Interviewer: What surface does this minibinder cover on its target, a response regulatory domain-containing protein from Azorhizobium?

The target sequence: MASAAYRPDLSDASPTVLVAEDDAFLRLMIADALRDAGITVIEAATADEAFTALAAGLVVHAVFTDVRMPGSMDGVELRRRLGAHWPDLPVVVTSGDLDPTVAAQLPDFVAKPYDLETVVVLILDRLRG

The starting binder, 63 residues long: MKELKVKEPKEIEIGGKLYVIFTLTIDGIEFEVVLPADSEERVEKQKKRFRRVIKKLKEILEQ

In silico complex, binder last:
């Protein structure tokens, strides 16, 4: 049963990635880079917005999230909640200001400033599995 | 409604690494994205992306 795992077969379909980033300019830059690589991108300006969409049934194959965003939760908490609800959903976390000991515990962390192509390659790798 | 001003992208080298700086202003507030880019080809790719993003931002701000 695939209801708890959001890893549908990607052989014939465009994958969907949720990007949570409060800086609209950076968000549009990375979203454009992901779309350029054939990825369908859903954008969120806060972790709360991202979580609400997923809880309402939005199906995505990976999440790329900033840590510091306005609202009730940050990107580290978002990753924790997503891991609890969808343990097979890859979550890549990015930050320019995250405690190195916390960052070292994240399976997929990208420091800012990041190369857009490097993030695209990482996301594509995680989409394969 | 909102006024968007766009500066020419600026290339800068810091510690032997090449970066491109994209800057825009919305209603007098400046926003900056700094991206590492390790070749002129990648810099040009980011400039093309920036132009697409600016077009999208203009559409958003027209509301």
């Amino acid at each position: 049963m695939a209801s708890a795992a959001y890893r549908p077969d990607l052989s014939d379909a465009s994958p969907t990635v949720l990007v949570a980033e409060d800086d609209a300019f950076l968000r549009l830059m990375i979203a454009d880079a992901l779309r350029d690589a054939g990825i369908t991108v859903i954008e969120a300006a806060t972790a709360d917005e991202a979580f609400t969409a997923l809880a309402a049934g939005l199906v995505v194959h990976a999440v790329f999230t900033d840590v510091r965003m306005p609202g009730s939760m940050d990107g580290v908490e978002l990753r924790r909640r997503l891991g609890a609800h969808w343990p097979d959903l890859p979550v890549v976390v990015t930050s320019g200001d995250l405690d190195p000991t916390v960052a070292a515990q994240l399976p997929d962390f990208v420091a800012k400033p990041y190369d857009l192509e490097t993030v695209v390659v990482l996301i594509l790798d995680r989409l394969r599995g | 409604m909102k006024e968007l001003k766009v500066k020419e992208p600026k290339e800068i080298e810091i510690g032997g690494k090449l970066y491109v700086i994209f800057t825009l202003t919305i209603d007098g507030i400046e926003f900056e994205v700094v991206l590492p880019a390790d070749s002129e080809e990648r810099v040009e790719k980011q400039k093309k992306r920036f132009r697409r993003v600016i077009k999208k931002l203009k559409e958003i701000l027209e509301q």

Designer: It covers a hydrophobic helical patch, formed by target Phe25, Leu26, Leu28 and Met29, and the nearby Leu116. Around these lie the target's acidic Asp32, Asp36, Asp115 and Glu117. The binder meets them with its third and fourth strands and its helix. Every structure and outcome here is a computational prediction, and none comes from an assay.

Interviewer: Each round is compared with the incumbent, the best design so far. Is predicted binding lower or higher after L57F?

Designer: Essentially the same, so the starting design stays. Leu57, on the binder's helix, rests against target Leu28. Phenylalanine also reaches target Ala24 and Phe25, but the wider contact brings no evident benefit.

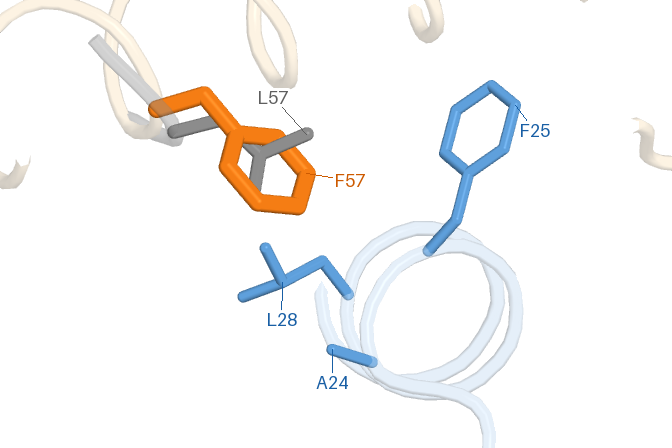
L57F beside target Ala24, Phe25 and Leu28, with the old side chain gray, the new one orange and target residues blue. Dashes in these pictures mark polar contacts in a single prediction; the description keeps to bonds found in a majority of the models.

Interviewer: Quick check on V33L: gain, loss or wash?

Designer: A large predicted gain, and it becomes the incumbent. On the fourth strand, valine touches target Phe25 and Leu26; leucine keeps both and adds Met29. The longer side chain probably fits the hydrophobic patch better. Meanwhile, the salt bridge to target Glu117 passes from binder Arg42 to Arg49.

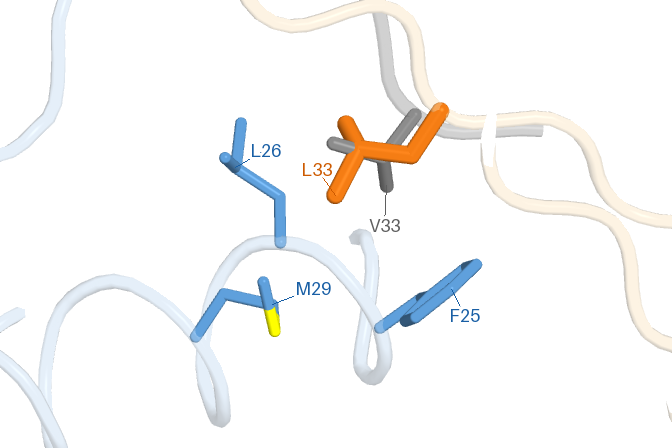
V33L with target Phe25, Leu26 and Met29.

Interviewer: Does the P36E variant bind less or more avidly than the incumbent?

Designer: More avidly in the prediction, and the mutation is kept. The fourth-strand proline lies against target Pro113, Tyr114 and Asp115. Glutamate stays against the latter two and forms a backbone-to-backbone hydrogen bond with Tyr114. Proline has no amide hydrogen and restricts the chain, so the benefit may come from its removal more than from the new charge.

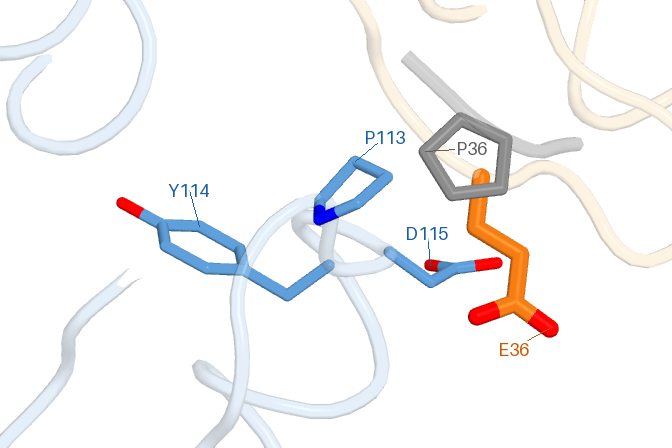
P36E with target Pro113, Tyr114 and Asp115.

Interviewer: Is binding lower or higher after F31H, V34E and L35F together?

Designer: Higher, as modelled, and all three fourth-strand mutations carry forward. Where binder Phe31 only grazes target Phe25, histidine hydrogen-bonds to target Asp23. Position 34 touches target Pro113 either way. Binder Leu35 meets just Leu116 on the target, whereas phenylalanine also spans Leu26, Met29 and Tyr114, and binder Leu33 gives up its Met29 contact. This round alone can't divide the credit.

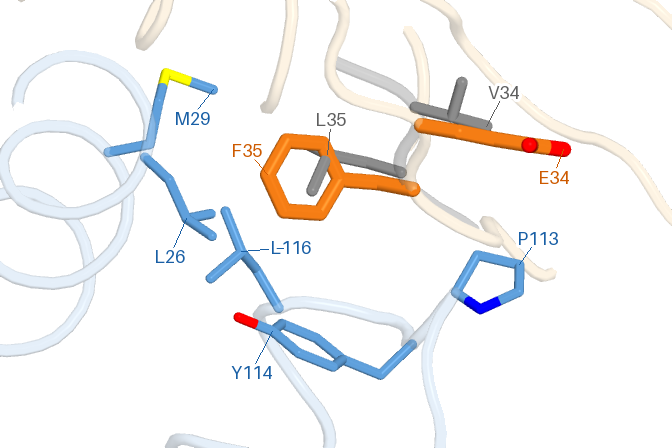
L35F and V34E with target Leu26, Met29, Pro113, Tyr114 and Leu116.

Interviewer: F35M: gain, loss or wash?

Designer: A predicted loss, so Phe35 stays. Methionine holds on to target Leu116 but loses Leu26, Met29 and Tyr114. Being hydrophobic seems insufficient here; the broad ring apparently bridges the target's helix and loop in a way a slender chain doesn't.

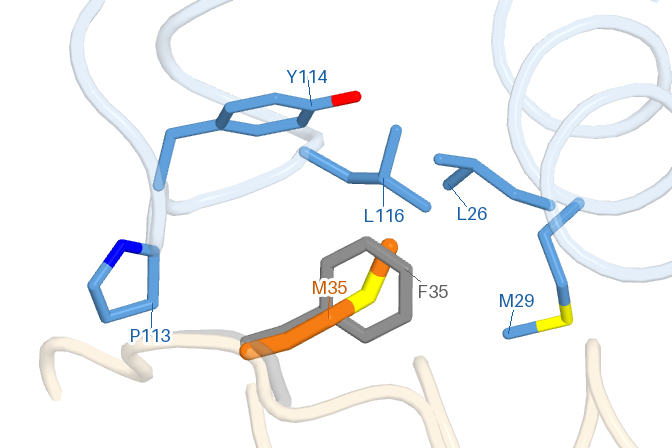
F35M with target Leu26, Met29, Tyr114 and Leu116.

Interviewer: Would F50V bind less or more avidly?

Designer: About equally, by prediction, and the incumbent stands. Both side chains reach from the binder's helix to target Phe25 and Met29, which suggests a smaller hydrophobic residue can do this job.

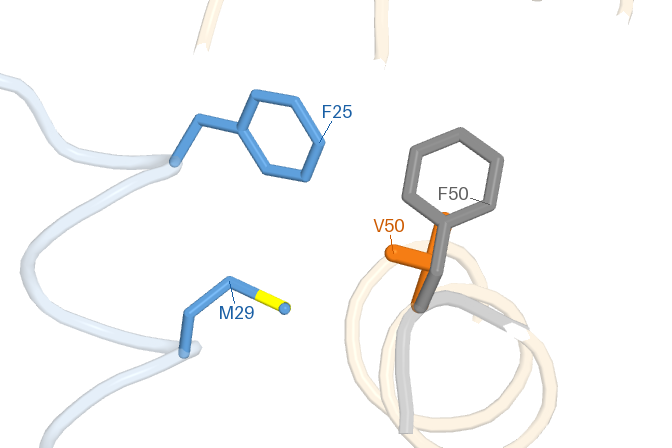
F50V with target Phe25 and Met29.

Interviewer: Is binding lower or higher after A37M?

Designer: Neither; computed binding is essentially unchanged, so Ala37 remains. This fourth-strand position only brushes target Asp115 with either residue, and the extra length finds little to pack against.

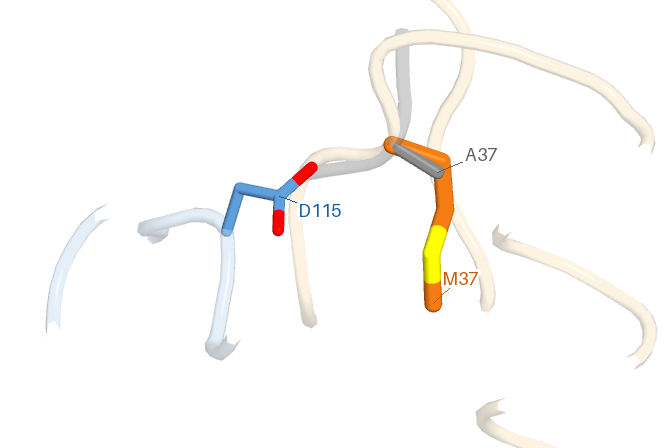
A37M with target Asp115.

Interviewer: Is R49Y a gain, a loss or a wash?

Designer: A loss in the prediction, and it's dropped. From the binder's helix, Arg49 forms salt bridges with target Asp32, Asp36 and Glu117. Tyrosine packs in the same area and hydrogen-bonds to Glu117, but has no positive charge. The bond from binder His31 to target Asp23 also disappears, so the missing salt bridges may be only part of the cost.

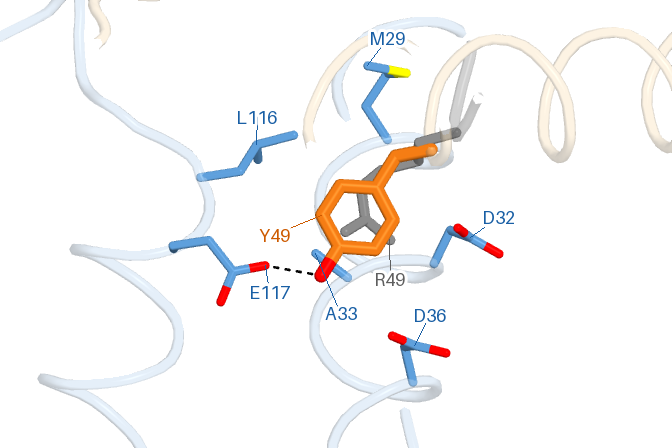
R49Y with target Met29, Asp32, Ala33, Asp36, Leu116 and Glu117.

Interviewer: With F35Y, R49A and F50H, does the binder hold less or more avidly?

Designer: Far less avidly, as predicted here, and none is kept. Binder Tyr35 loses target Leu26. Alanine at 49 forfeits the salt bridges and hardly reaches the target. Binder His50 still touches target Phe25 and Met29, but is more polar. Lost charge pairing and polar groups on a hydrophobic patch could both contribute.

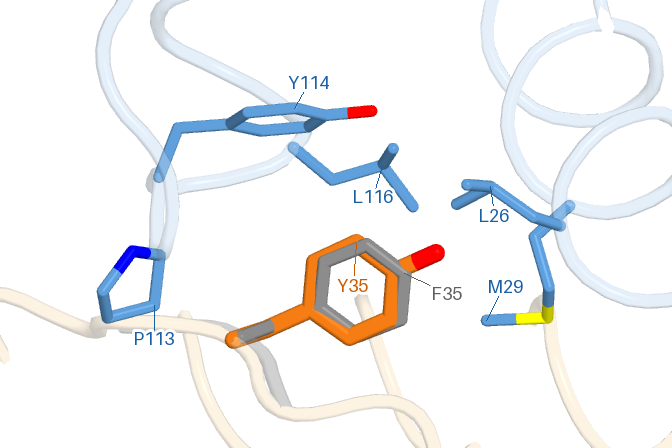
F35Y with target Leu26, Met29, Tyr114 and Leu116.

Interviewer: Do Q46H and V53L leave binding lower or higher?

Designer: Predicted binding is about level, so neither helix mutation is adopted. Position 46 trades a hydrogen bond to target Glu117 for one to the backbone of target Leu116. Leucine at 53 keeps target Phe25, Leu28 and Met29 and adds Asp32, while binder Lys56 leaves Leu28. These exchanges may cancel out.

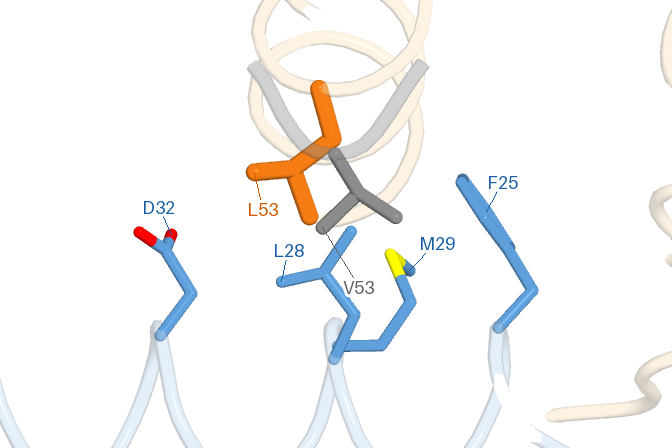
V53L with target Phe25, Leu28, Met29 and Asp32.

Interviewer: Quick check on K45R: gain, loss or wash?

Designer: A computed wash, and Lys45 stays. Either residue at this helix position makes a salt bridge with target Glu117, so the two positive groups look interchangeable.

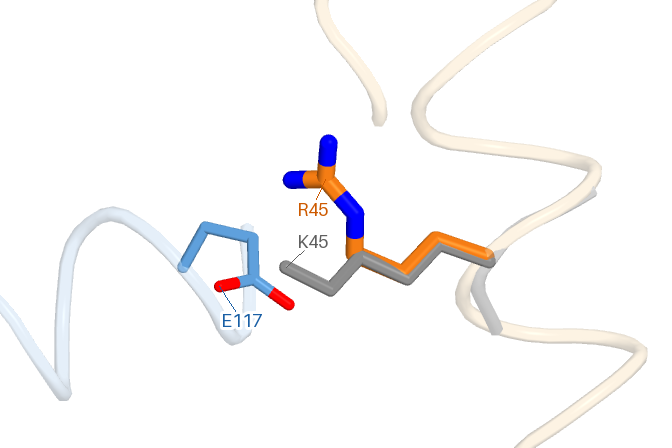
K45R with target Glu117.

Interviewer: Is a variant with F50D, R52P and L57A less or more avid?

Designer: It's predicted to be far less avid, and is discarded. It has no reliable placement on the target, so I can only reason from the old contacts. Aspartate puts a charge where binder Phe50 meets target Phe25 and Met29. Proline removes the arginine that pairs with target Asp32 and Asp36, and may disrupt the binder's helix. Alanine shortens the side chain resting on target Leu28.

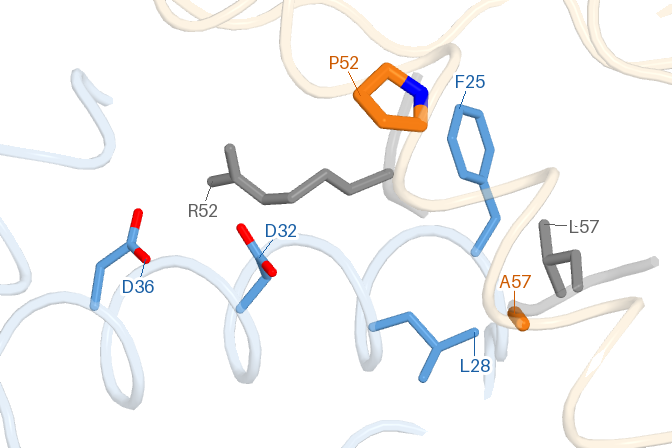
L57A and R52P, with the variant laid onto the incumbent's pose, beside target Phe25, Leu28, Asp32 and Asp36.

Interviewer: Is binding lower or higher after L33V with F35A?

Designer: Lower in the model, so the incumbent holds. Valine keeps target Phe25 and Leu26 and even adds Met29 and Leu116, perhaps using space the ring vacates. Alanine retains only target Leu116, and binder Glu36 loses its backbone bond to target Tyr114. Simply touching Met29 from position 33 apparently can't make up for the smaller pair.

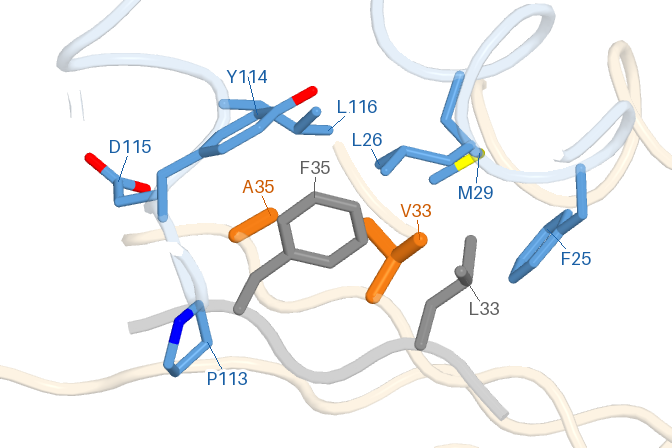
L33V and F35A with target Phe25, Leu26, Met29, Tyr114 and Leu116.

Interviewer: And L24E: gain, loss or wash?

Designer: A modelled loss, and it isn't kept. On the third strand, glutamate touches target Phe25 as leucine does, but brings a negative charge near target Asp23. Repulsion is a likely cause, along with a poorer match to the ring.

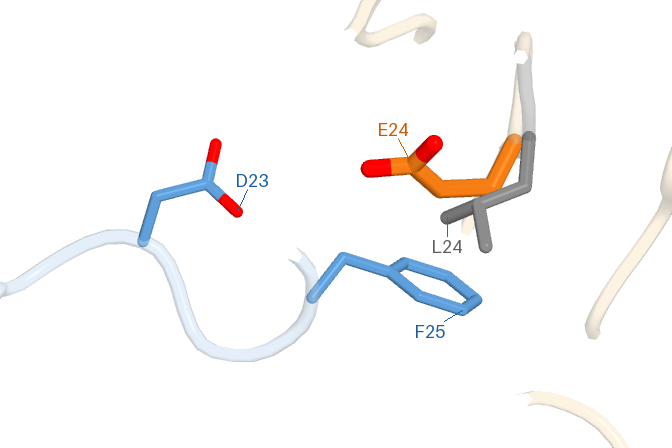
L24E with target Asp23 and Phe25.

Interviewer: Do F22L, E36Q and R49V make it bind less or more avidly?

Designer: About equally avidly, by prediction, leaving the incumbent in place. Leucine at 22, on the third strand, keeps target Met29 but loses Phe25. Glutamine preserves the backbone bond to target Tyr114. Valine loses the salt bridges at 49 but packs against target Met29, Asp32 and Leu116, while binder Arg42 pairs with target Glu117. Such compensation may explain why Arg49 is replaceable in this combination.

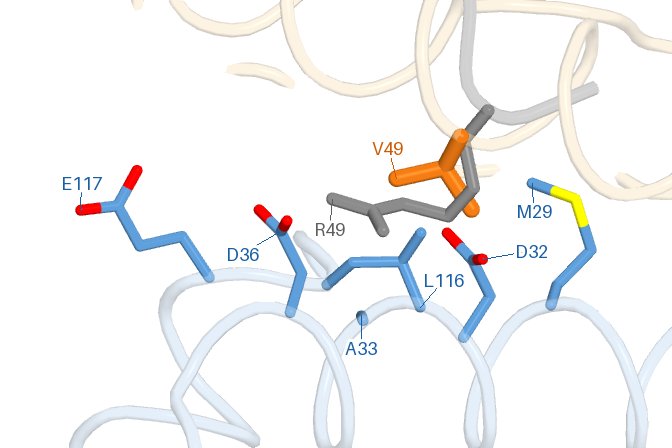
R49V with target Met29, Asp32, Asp36, Leu116 and Glu117.

Interviewer: Is binding lower or higher after K7F and L24V?

Designer: Predicted binding is higher, and this becomes the incumbent. Position 7, on the first strand, has no persistent target contact before or after. Valine at 24 touches target Phe25 just as leucine does. The contacts don't explain the improvement or show which mutation matters.

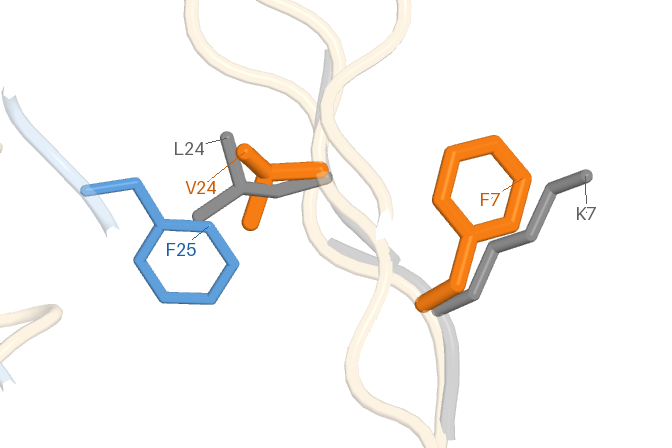
L24V and K7F with target Phe25.

Interviewer: F35S: gain, loss or wash?

Designer: A predicted loss, so Phe35 is retained. Serine gives up target Leu26, Met29 and Tyr114 and merely skims Asp115 and Leu116. Binder Leu33 shifts from target Phe25 toward Met29 and Leu116, but seemingly can't replace the ring.

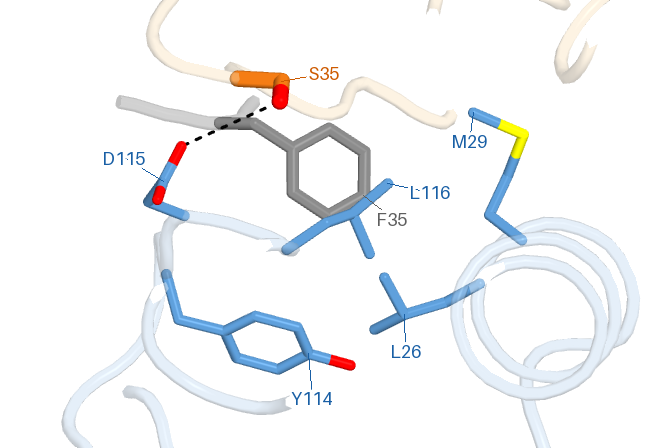
F35S with target Leu26, Met29, Tyr114, Asp115 and Leu116.

Interviewer: Which design is best overall?

Designer: The one carrying K7F, L24V, F31H, V33L, V34E, L35F and P36E. Its predicted binding is far better than the starting design's, and its interface is modelled with confidence.

Its sequence: MKELKVFEPKEIEIGGKLYVIFTVTIDGIEHELEFEADSEERVEKQKKRFRRVIKKLKEILEQ

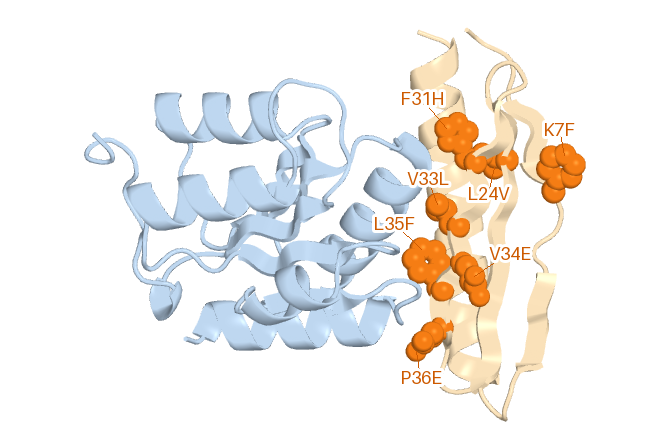
The final complex, with the target pale blue, the binder pale orange and side chains that differ from the start as orange spheres.

Interviewer: So what does this target want from a binder?

Designer: The predictions favor a well-filled hydrophobic center: leucine at binder position 33 against target Phe25 and Leu26, and phenylalanine at 35 across target Leu26, Met29, Tyr114 and Leu116. Binder positions 22, 24, 50, 53 and 57 complete the nonpolar cover, and size seems to matter less there.

At the edges, they favor a residue at binder 36 whose backbone can bond to target Tyr114, as glutamate and glutamine do. Binder His31 offers a hydrogen bond to target Asp23, though its separate value is unknown. Positive side chains at binder 42, 45, 49 and 52 complement the acidic rim, although valine at 49 is tolerated in one combination.

They disfavor methionine or small residues at binder 35, tyrosine at 49 and an acid at 24. With less certainty, since these appear only alongside other mutations, they also argue against polar residues at 50 and proline within the binder's helix.